# Reading an Antibody Interface, One Edit at a Time

Let us begin with an arginine. It sits on an exposed strand of the target, long, positively charged, and touched by both chains of the antibody we will follow. Its neighbors along the strand are mostly greasy or aromatic, so a binder here has to satisfy a charge and cover a hydrophobic surface at once.

The target is an N-acetyltransferase from Gammaproteobacteria, a member of a family of enzymes that move an acetyl group from acetyl-CoA onto an amine. The sequence shown may be one domain of it.

Target sequence: MTDVQHLPDEHRFVILHEGHEALLTYRLFKNGAQNAIDFNSTFVPPEFRGNGFAEKLVRAGIKWAKEQGYELHASCWYAAKFIR

The binder is an antibody Fv, a heavy-chain and a light-chain variable domain, each numbered sequentially from its own first residue.

Starting design: VH: QVQLVQSGAEVKKPGASVKVSCKASGYNIKYNHVHWVRQAPGQGLEWMGEIFVAVGETNYNEKFNTRVTMTRDTSTSTVYMELSSLRSEDTAVYYCVLVPNTPLTDGFYYWGQGTTVTVSS VL: DIQLTQSPSFLSASVGDRVTITCSASTSVNGVEWYQQKPGKAPKLLIYTTSNLQSGVPSRFSGSGSGTEFTLTISSLQPEDFATYYCHQYYYNRWTFGQGTKLEIK

This is the structural model for those sequences.
């Protein structure tokens, strides 16, 4: 299993696997005085679907966002399932 | 300063296709969604769909799913919306809309200037 | 799909009036945006995520609400505020707009 890498300057988390890239993108914004994050895209190449990569990406993103103290939002349907 | 500049107005006959371009400057849109929204004369705003620029993955409003194609050229920071089998009710202003991934911004949406498409016999 | 229903669809008011426009969602959403649109122009963002004022928007505009009920308030109507107003949501891989509220001068 390949590890999740965080590319913070590009606002995404990635898994590189067999020459392909799975990713989670996010957007940072202010909500009043609160710093917030919106997980807005999750993509897994068709060749890798069924390997749990989308879940690994989202869980890594949420863990990092909580460590930063961000208010969690998800406009991506998949990521939204994990934020409730 | 982020700018979205769309291609010019189009006049088409029923049954034709139209392809509208939207070029972004001042921001790298590669890892963003670009949305398309249209507005018929005197009507409200209607979401047509979105494209994730980096990989070209699309998500279309079911109403347009059989007739709309969204594409991109990441090297020119340009996205395209093509609507086929045009009808008179497709007469509208078409907008591209970007939500940038800038750190901790209070700005949410950048709209293109709009492209008027007129479908007439 | 989430539907947004605005009330009223049409409003006639005078300069100086306090105006409230409501947006009802068919299911709970985490927030809405409010746009102002003048004829021949692209929509202009006023409020994002329910209550956050977009930079450069006058403080007479405010937003509130949660769950399924949201409001836009203009505390003292100015001549430049006569426009059509839309609420908008972007959750669950789909954008939805309310049908619009046209605000005209009395």
């Amino acid at each position: 299993m390949t590890d999740v890498q965080h590319l913070p300057d590009e606002h995404r988390f990635v898994i590189l696997h067999e020459g392909h890239e799975a990713l989670l993108t996010y957007r940072l914004f202010k909500n009043g005085a609160q710093n917030a994050i919106d997980f807005n895209s999750t993509f897994v190449p068709p060749e890798f679907r069924g390997n749990g990569f989308a879940e690994k990406l989202v869980r890594a993103g949420i863990k990092w966002a909580k460590e930063q103290g961000y208010e969690l939002h998800a406009s991506c349907w998949y990521a939204a399932k994990f934020i409730r | 300063q982020v700018q979205l500049v769309q291609s010019g107005a189009e006049v088409k006959k029923p049954g034709a296709s139209v392809k509208v371009s939207c070029k972004a400057s001042g921001y790298n849109i590669k890892y963003n969604h670009v949305h398309w929204v249209r507005q018929a004369p005197g009507q409200g705003l209607e979401w047509m769909g979105e494209i994730f620029v980096a990989v070209g993955e699309t998500n279309y409003n079911e109403k347009f799913n059989t007739r709309v194609t969204m594409t991109r050229d990441t090297s020119t920071s340009t996205v395209y919306m093509e609507l086929s089998s045009l009808r008179s009710e497709d007469t509208a202003v078409y907008y591209c809309v970007l939500v940038p991934n800038t750190p901790l911004t209070d700005g949410f949406y950048y709209w293109g200037q709009g492209t008027t498409v007129t479908v007439s016999s | 799909d989430i539907q947004l229903t605005q009330s009223p669809s049409f409003l006639s008011a005078s300069v100086g009036d306090r105006v409230t426009i409501t947006c009802s969602a068919s299911t709970s959403v985490n927030g809405v945006e409010w746009y102002q649109q003048k004829p021949g122009k692209a929509p202009k963002l006023l409020i994002y995520t329910t209550s956050n004022l977009q930079s450069g928007v006058p403080s007479r505009f405010s937003g509130s609400g949660s769950g399924t009920e949201f409001t836009l308030t203009i505390s003292s109507l100015q001549p430049e505020d006569f426009a059509t107003y839309y609420c908008h949501q972007y959750y669950y891989n789909r954008w939805t707009f309310g049908q619009g509220t046209k605000l005209e001068i009395k």

Every structure and every outcome in this talk was computed; nothing was measured at the bench.

Our arginine is target R27. In the starting model, heavy-chain V99, N101 and F108, all in CDR-H3, lay against it, and light-chain Y90 hydrogen-bonded to it. Heavy-chain Y31 held target R12, and heavy-chain F52 covered target L23 and T25. On the other side, the light chain's CDR-L3 ran along target S75 and W77. Each variant below was built on the working design, meaning the best one so far, and compared with it. Try guessing each result from the edit alone.

## 1. Heavy-chain T102V

The first edit was heavy-chain T102V, in CDR-H3. The variant was less likely to bind, by the model, and the working design stayed as it was.

T102 had only grazed target H11 and L28. V102 settled more firmly against H11, so on paper a contact was gained. The edit replaced a hydroxyl with a methyl group, and that loss of polarity beside a histidine may have mattered, but the listed contacts do not explain the drop.

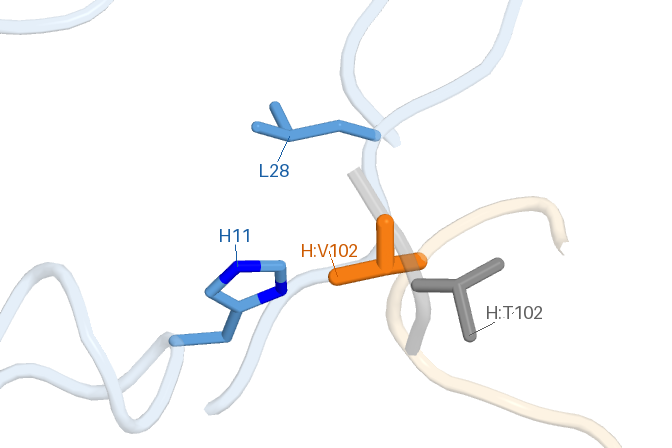
Close-up of heavy-chain T102V near target H11 and L28, with the old side chain in gray, the new one in orange and the target's residues in blue. Each close-up shows one of several predicted models, with close polar atoms joined by dashes; the description keeps to bonds found in a majority of the models.

## 2. Heavy-chain F52N + L104Y

Two heavy-chain edits came together here: F52N in CDR-H2 and L104Y in CDR-H3. Predicted affinity fell steeply, and neither edit was kept.

F52 had been lying over target L23 and T25, while L104 had no lasting contact with the target. In the variant, the model could not place either new residue reliably. Swapping a large aromatic ring for a small polar amide beside a leucine probably gave up hydrophobic cover. Still, the two edits were never tried apart, so the blame cannot be assigned.

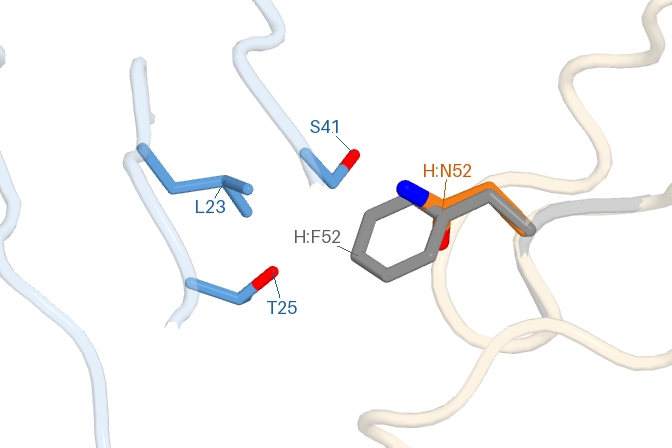
Close-up of heavy-chain F52N, with the variant laid onto the earlier design's pose, near target L23, T25 and S41.

## 3. Heavy-chain Y31H + P103I

Next came another heavy-chain pair, Y31H in CDR-H1 and P103I in CDR-H3. This variant was expected to be a stronger binder, and both edits were carried forward into a new working design.

Y31 had hydrogen-bonded to target R12 and rested on it. H31 kept a hydrogen bond to R12 and now also lay against target E10. P103 had scarcely met target L28; I103 formed a backbone-to-backbone hydrogen bond with L28 and covered target F29. Around them, heavy-chain H33 exchanged its contact with S41 for a hydrogen bond to T25, V55 moved from F43 to L23, and the backbone of P100 picked up a hydrogen bond to R27. Light-chain Y90 lost its own bond to R27.

The new contacts along L28 and F29 offer a plausible reason for the gain, though the pair shares the credit.

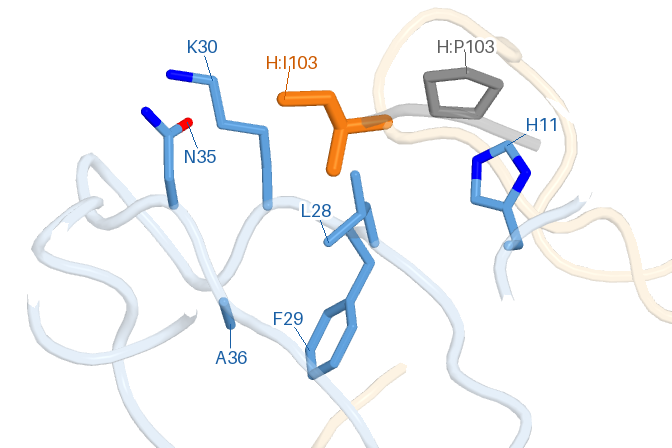
Close-up of heavy-chain P103I near target H11, L28, F29, K30, N35 and A36.

## 4. Light-chain N93W

We now cross to CDR-L3 for a single edit, light-chain N93W. The predicted effect was strongly negative, and the working design did not change.

N93 had done two jobs: its backbone paired with the backbone of target S75, and its side chain hydrogen-bonded to the backbone of target W77. W93 kept the first job and lost the second, lying against W77 instead. Farther away, heavy-chain H31 lost its hydrogen bond to R12, and light-chain Y48 lost one to the backbone of K30. A likely reading is that a bulky ring could not stand in for a compact amide.

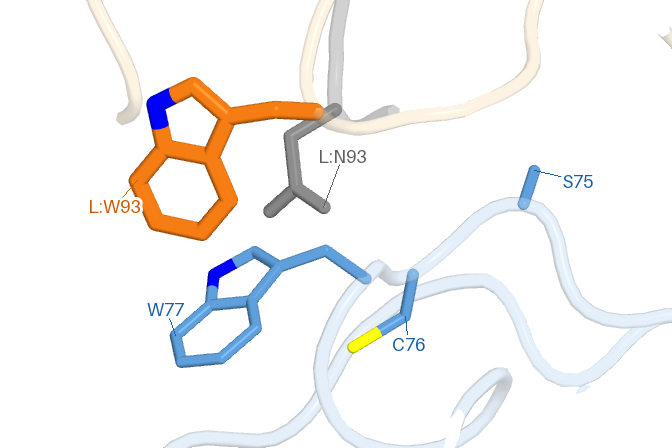
Close-up of light-chain N93W near target S75, C76 and W77.

## 5. Heavy-chain Y109G + light-chain N93M

This variant joined an edit from each chain: heavy-chain Y109G in CDR-H3 and light-chain N93M in CDR-L3. It was far less likely to bind, by the model, and was set aside.

Y109 had made only slight contact with target R27, while N93 still held both S75 and the backbone of W77. Neither replacement could be positioned with confidence. Methionine has no amide to replace asparagine's hydrogen bond, which may be part of the story, but glycine also removed an entire aromatic side chain, and the two effects cannot be separated.

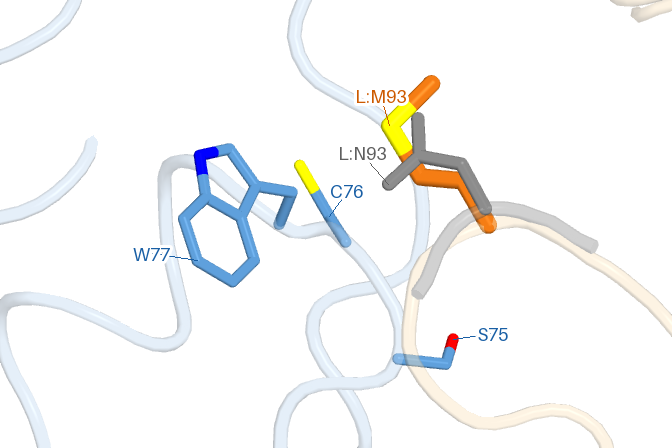
Close-up of light-chain N93M near target S75, C76 and W77.

## 6. Light-chain Y91R + Y92F

Two neighbors in CDR-L3 changed together: light-chain Y91R and Y92F. The modelled interaction became much weaker, so the working design stood.

Y91 had lightly touched target A74 and S75, and Y92 had paired backbone to backbone with S75. The model gave no dependable position for either new residue. One edit brought in a positive charge where an aromatic ring had been; the other removed only a hydroxyl. The charge is the more drastic change and perhaps the likelier culprit, but no variant tested it alone.

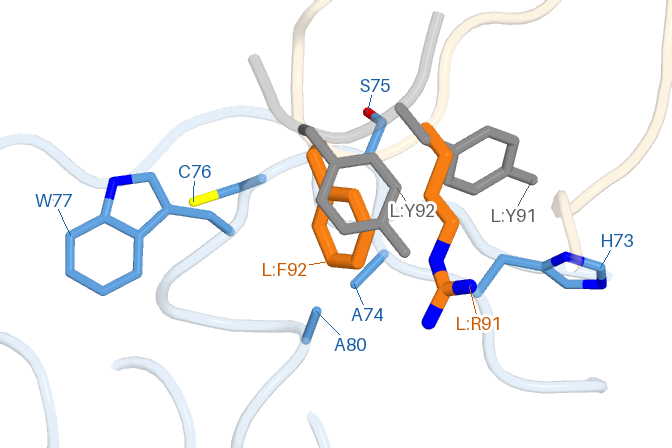
Close-up of light-chain Y92F and Y91R near target H73, A74, S75, C76, W77 and A80.

## 7. Light-chain N93F

Back to position 93, with light-chain N93F on its own. Predicted affinity dropped by a wide margin, and N93 stayed.

The asparagine's starting contacts were the same as before, the backbone pairing with S75 and the side-chain hydrogen bond to the backbone of W77. F93 had no trustworthy placement at all. Phenylalanine is larger and cannot hydrogen-bond through its side chain, so losing the amide is a reasonable suspect.

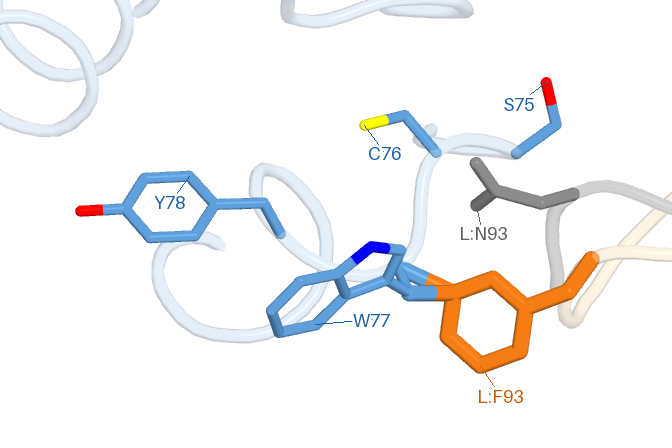
Close-up of light-chain N93F near target S75, C76, W77 and Y78.

## 8. Light-chain N93H

What about a side chain that is polar as well as aromatic? The edit was light-chain N93H, and it too was expected to be a much weaker binder. Nothing was carried forward.

H93 was placed well enough to see. It kept the backbone pairing with S75 and lay against W77, yet the side-chain hydrogen bond to the W77 backbone was gone. Histidine can hydrogen-bond in principle, so polarity alone seems not to be enough here; the smaller amide of asparagine appears to suit the spot better.

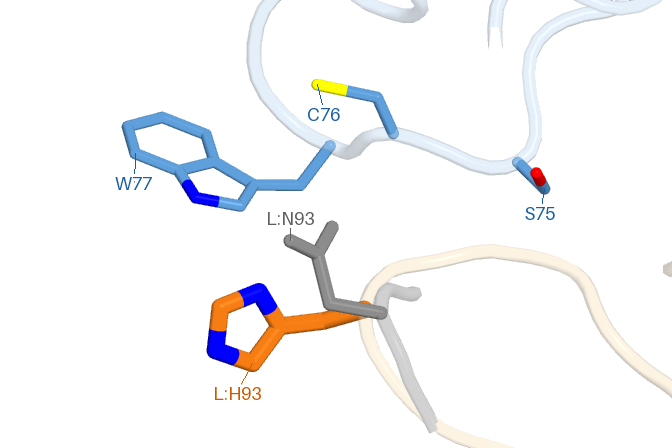
Close-up of light-chain N93H near target S75, C76 and W77.

## 9. Heavy-chain E57N

On the heavy chain, in CDR-H2, the edit was E57N. The variant was more likely to bind, by the model, and N57 joined the working design.

Both the old and the new residue lay against target F43, so the local contact hardly changed in kind. Nearby, heavy-chain H33 gave up its hydrogen bond to T25 and rested against that residue instead. What clearly changed was charge: a neutral amide probably sits more comfortably against a phenylalanine ring than a negatively charged carboxylate does.

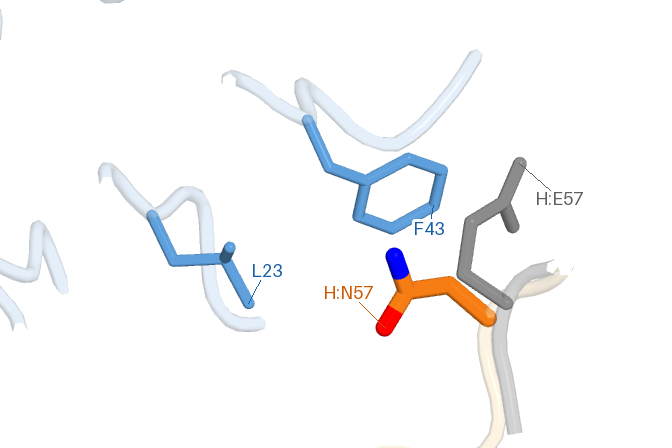
Close-up of heavy-chain E57N near target L23 and F43.

## 10. Light-chain T49F

The next edit was light-chain T49F, in CDR-L2. Predicted affinity rose, and F49 was carried forward.

T49 had just brushed target F29 and N31. F49 covered both and reached H73 as well, while heavy-chain L104 gained a contact with K30. A larger aromatic surface facing F29 and H73 is the natural explanation, offered as an inference.

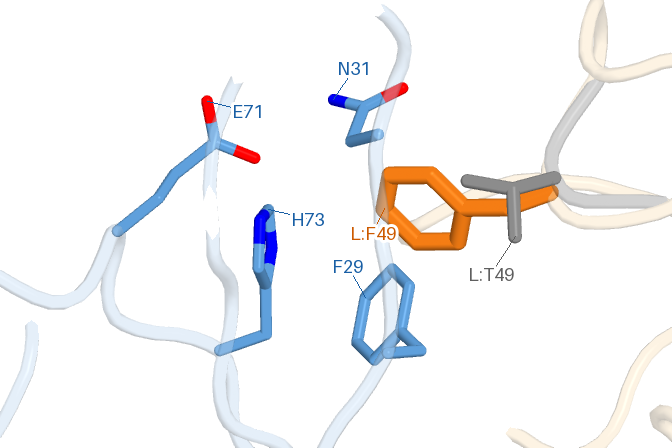
Close-up of light-chain T49F near target F29, N31, E71 and H73.

## 11. Heavy-chain V99K

Now we return to our arginine, with heavy-chain V99K in CDR-H3. The predicted effect was negative, and severely so; V99 was retained.

V99 had rested against R27. K99 still did, but it brought one positive charge close to another. The backbone hydrogen bond from heavy-chain F108 to R27 disappeared, as did the contact between L104 and K30. Repulsion between like charges is the probable cause.

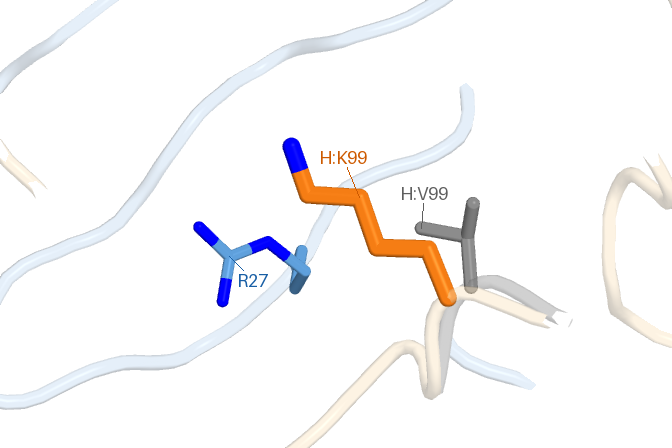
Close-up of heavy-chain V99K near target R27.

## 12. Heavy-chain A54P

In CDR-H2, the edit was heavy-chain A54P. This variant was predicted to bind less well, and the working design was left alone.

A54 had hardly met target R12, whereas P54 pressed against it. Judged by contacts, that looks like an improvement, so they do not account for the result.

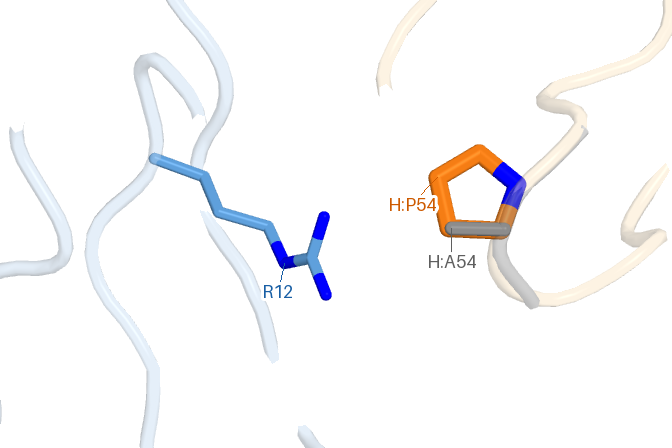
Close-up of heavy-chain A54P near target R12.

## 13. Heavy-chain N101S + I103T

Two CDR-H3 edits arrived together, heavy-chain N101S and I103T. The modelled interaction was essentially unchanged, and the working design kept N101 and I103.

S101 still touched H11 and paired backbone to backbone with L28, just as N101 had. T103 likewise kept its backbone pairing with L28 and its contact with F29. With all of these contacts preserved, a level result is unsurprising, though two opposing effects could also have canceled.

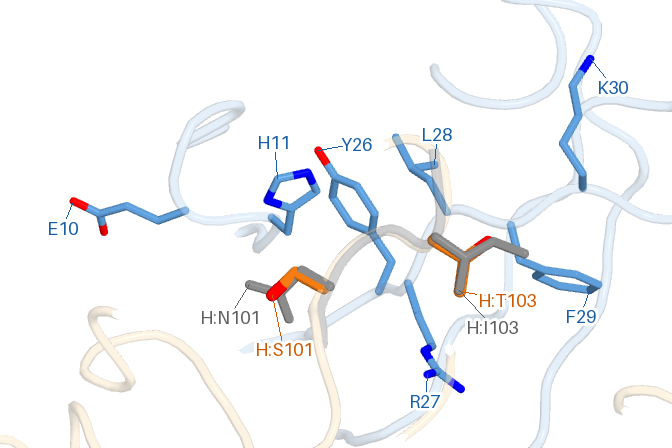
Close-up of heavy-chain N101S and I103T near target E10, H11, Y26, R27, L28, F29 and K30.

## 14. Heavy-chain N57H

Position 57 came up again with heavy-chain N57H. The model saw no real difference in binding, so N57 stayed.

H57 kept the contact with F43. Elsewhere, heavy-chain F108 gained a contact with F29 while V55 lost one with L23. Asparagine and histidine are both polar without carrying the glutamate's negative charge, which may be why either was tolerated beside F43.

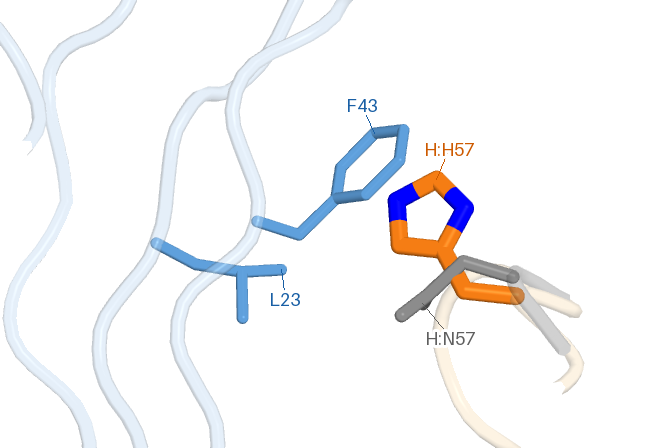
Close-up of heavy-chain N57H near target L23 and F43.

## 15. Heavy-chain P100I

The edit here was heavy-chain P100I, in CDR-H3. It was expected to be a far weaker binder, and P100 was kept.

The backbone of P100 had hydrogen-bonded to R27; I100 barely reached that residue. The losses spread along the loop: I103 no longer paired with L28 or covered F29, and L104 came away from K30. The fall is consistent with these lost contacts, although they do not show why the loop shifted.

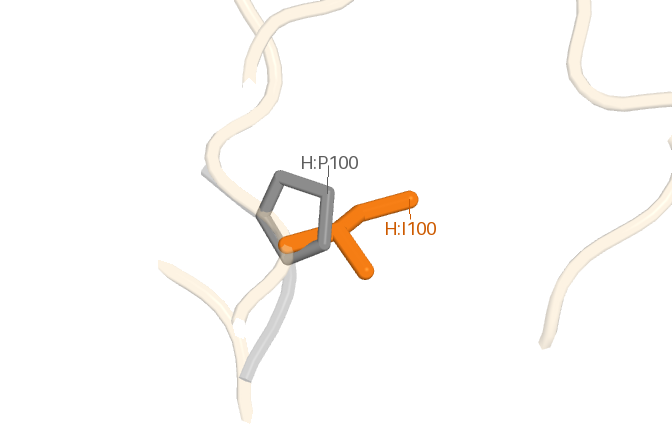
Close-up of heavy-chain P100I, with the old binder laid onto the new pose and no target residue close enough to be drawn.

## 16. Heavy-chain V99I

Finally, heavy-chain V99I put a slightly larger hydrophobic residue beside R27. Predicted binding held level, and the working design kept V99.

I99 rested on R27 as V99 had. Light-chain Y90 gained a hydrogen bond to R27 and heavy-chain L104 a contact with L28, but the backbone hydrogen bonds from P100 and F108 to R27 were lost, along with F108's packing there. These gains and losses may roughly have balanced.

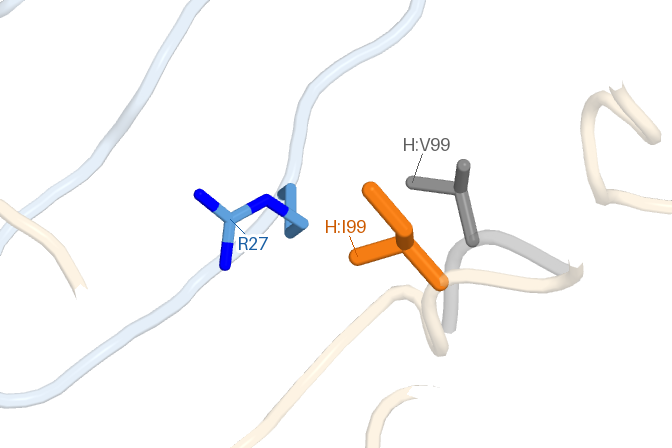
Close-up of heavy-chain V99I near target R27.

## The design that came out on top

The best design overall was the one reached with light-chain T49F. It carries heavy-chain Y31H, E57N and P103I plus light-chain T49F, and it is predicted to bind far better than the starting design, with a confidently modelled interface.

Final design: VH: QVQLVQSGAEVKKPGASVKVSCKASGYNIKHNHVHWVRQAPGQGLEWMGEIFVAVGNTNYNEKFNTRVTMTRDTSTSTVYMELSSLRSEDTAVYYCVLVPNTILTDGFYYWGQGTTVTVSS VL: DIQLTQSPSFLSASVGDRVTITCSASTSVNGVEWYQQKPGKAPKLLIYFTSNLQSGVPSRFSGSGSGTEFTLTISSLQPEDFATYYCHQYYYNRWTFGQGTKLEIK

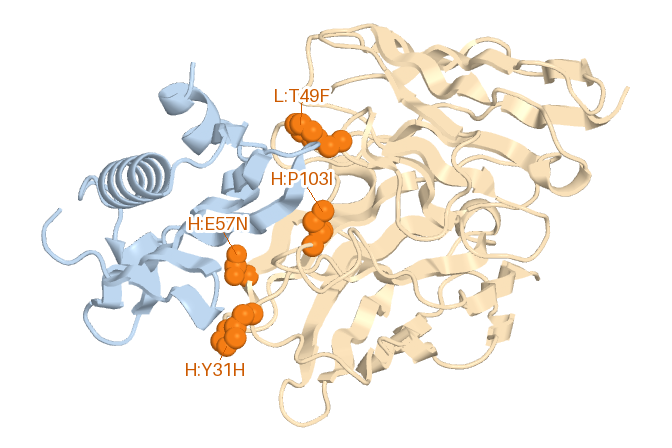
The whole final complex, with the target in pale blue, the binder in pale orange and the side chains that differ from the start as orange spheres.

## What this target wants from a binder

The predictions favor a heavy-chain CDR-H3 that follows the target strand from R27 to K30. Beside R27, position 99 wants an uncharged hydrophobic side chain: valine and isoleucine were level, while lysine fared far worse. Proline at 100 is worth keeping. At 103, isoleucine or threonine can pair with L28 and cover F29, though both were tried only alongside other edits. Valine at 102 was unfavorable for reasons the contacts leave open.

In CDR-H2, a neutral polar residue at 57 is favored over glutamate beside F43, and proline at 54 is best avoided. F52 covers L23 and T25 and looks valuable, but its only replacement came with a second edit. In CDR-H1, H31 reaches both E10 and R12, with its share of the gain likewise unresolved.

On the light chain, an aromatic residue at 49 is favored against F29, N31 and H73. Position 93 gives the most consistent lesson: keep asparagine, whose side chain bonds to the backbone of W77. Tryptophan, phenylalanine and histidine were each predicted to be far worse, as was methionine in a paired variant. Tyrosines 91 and 92 are best left alone until their edits are tested separately.

The broader lesson is that a new contact is not automatically a better one. The predictions favor matching charge, size and polarity to the target residue opposite, and protecting the hydrogen bonds already in place.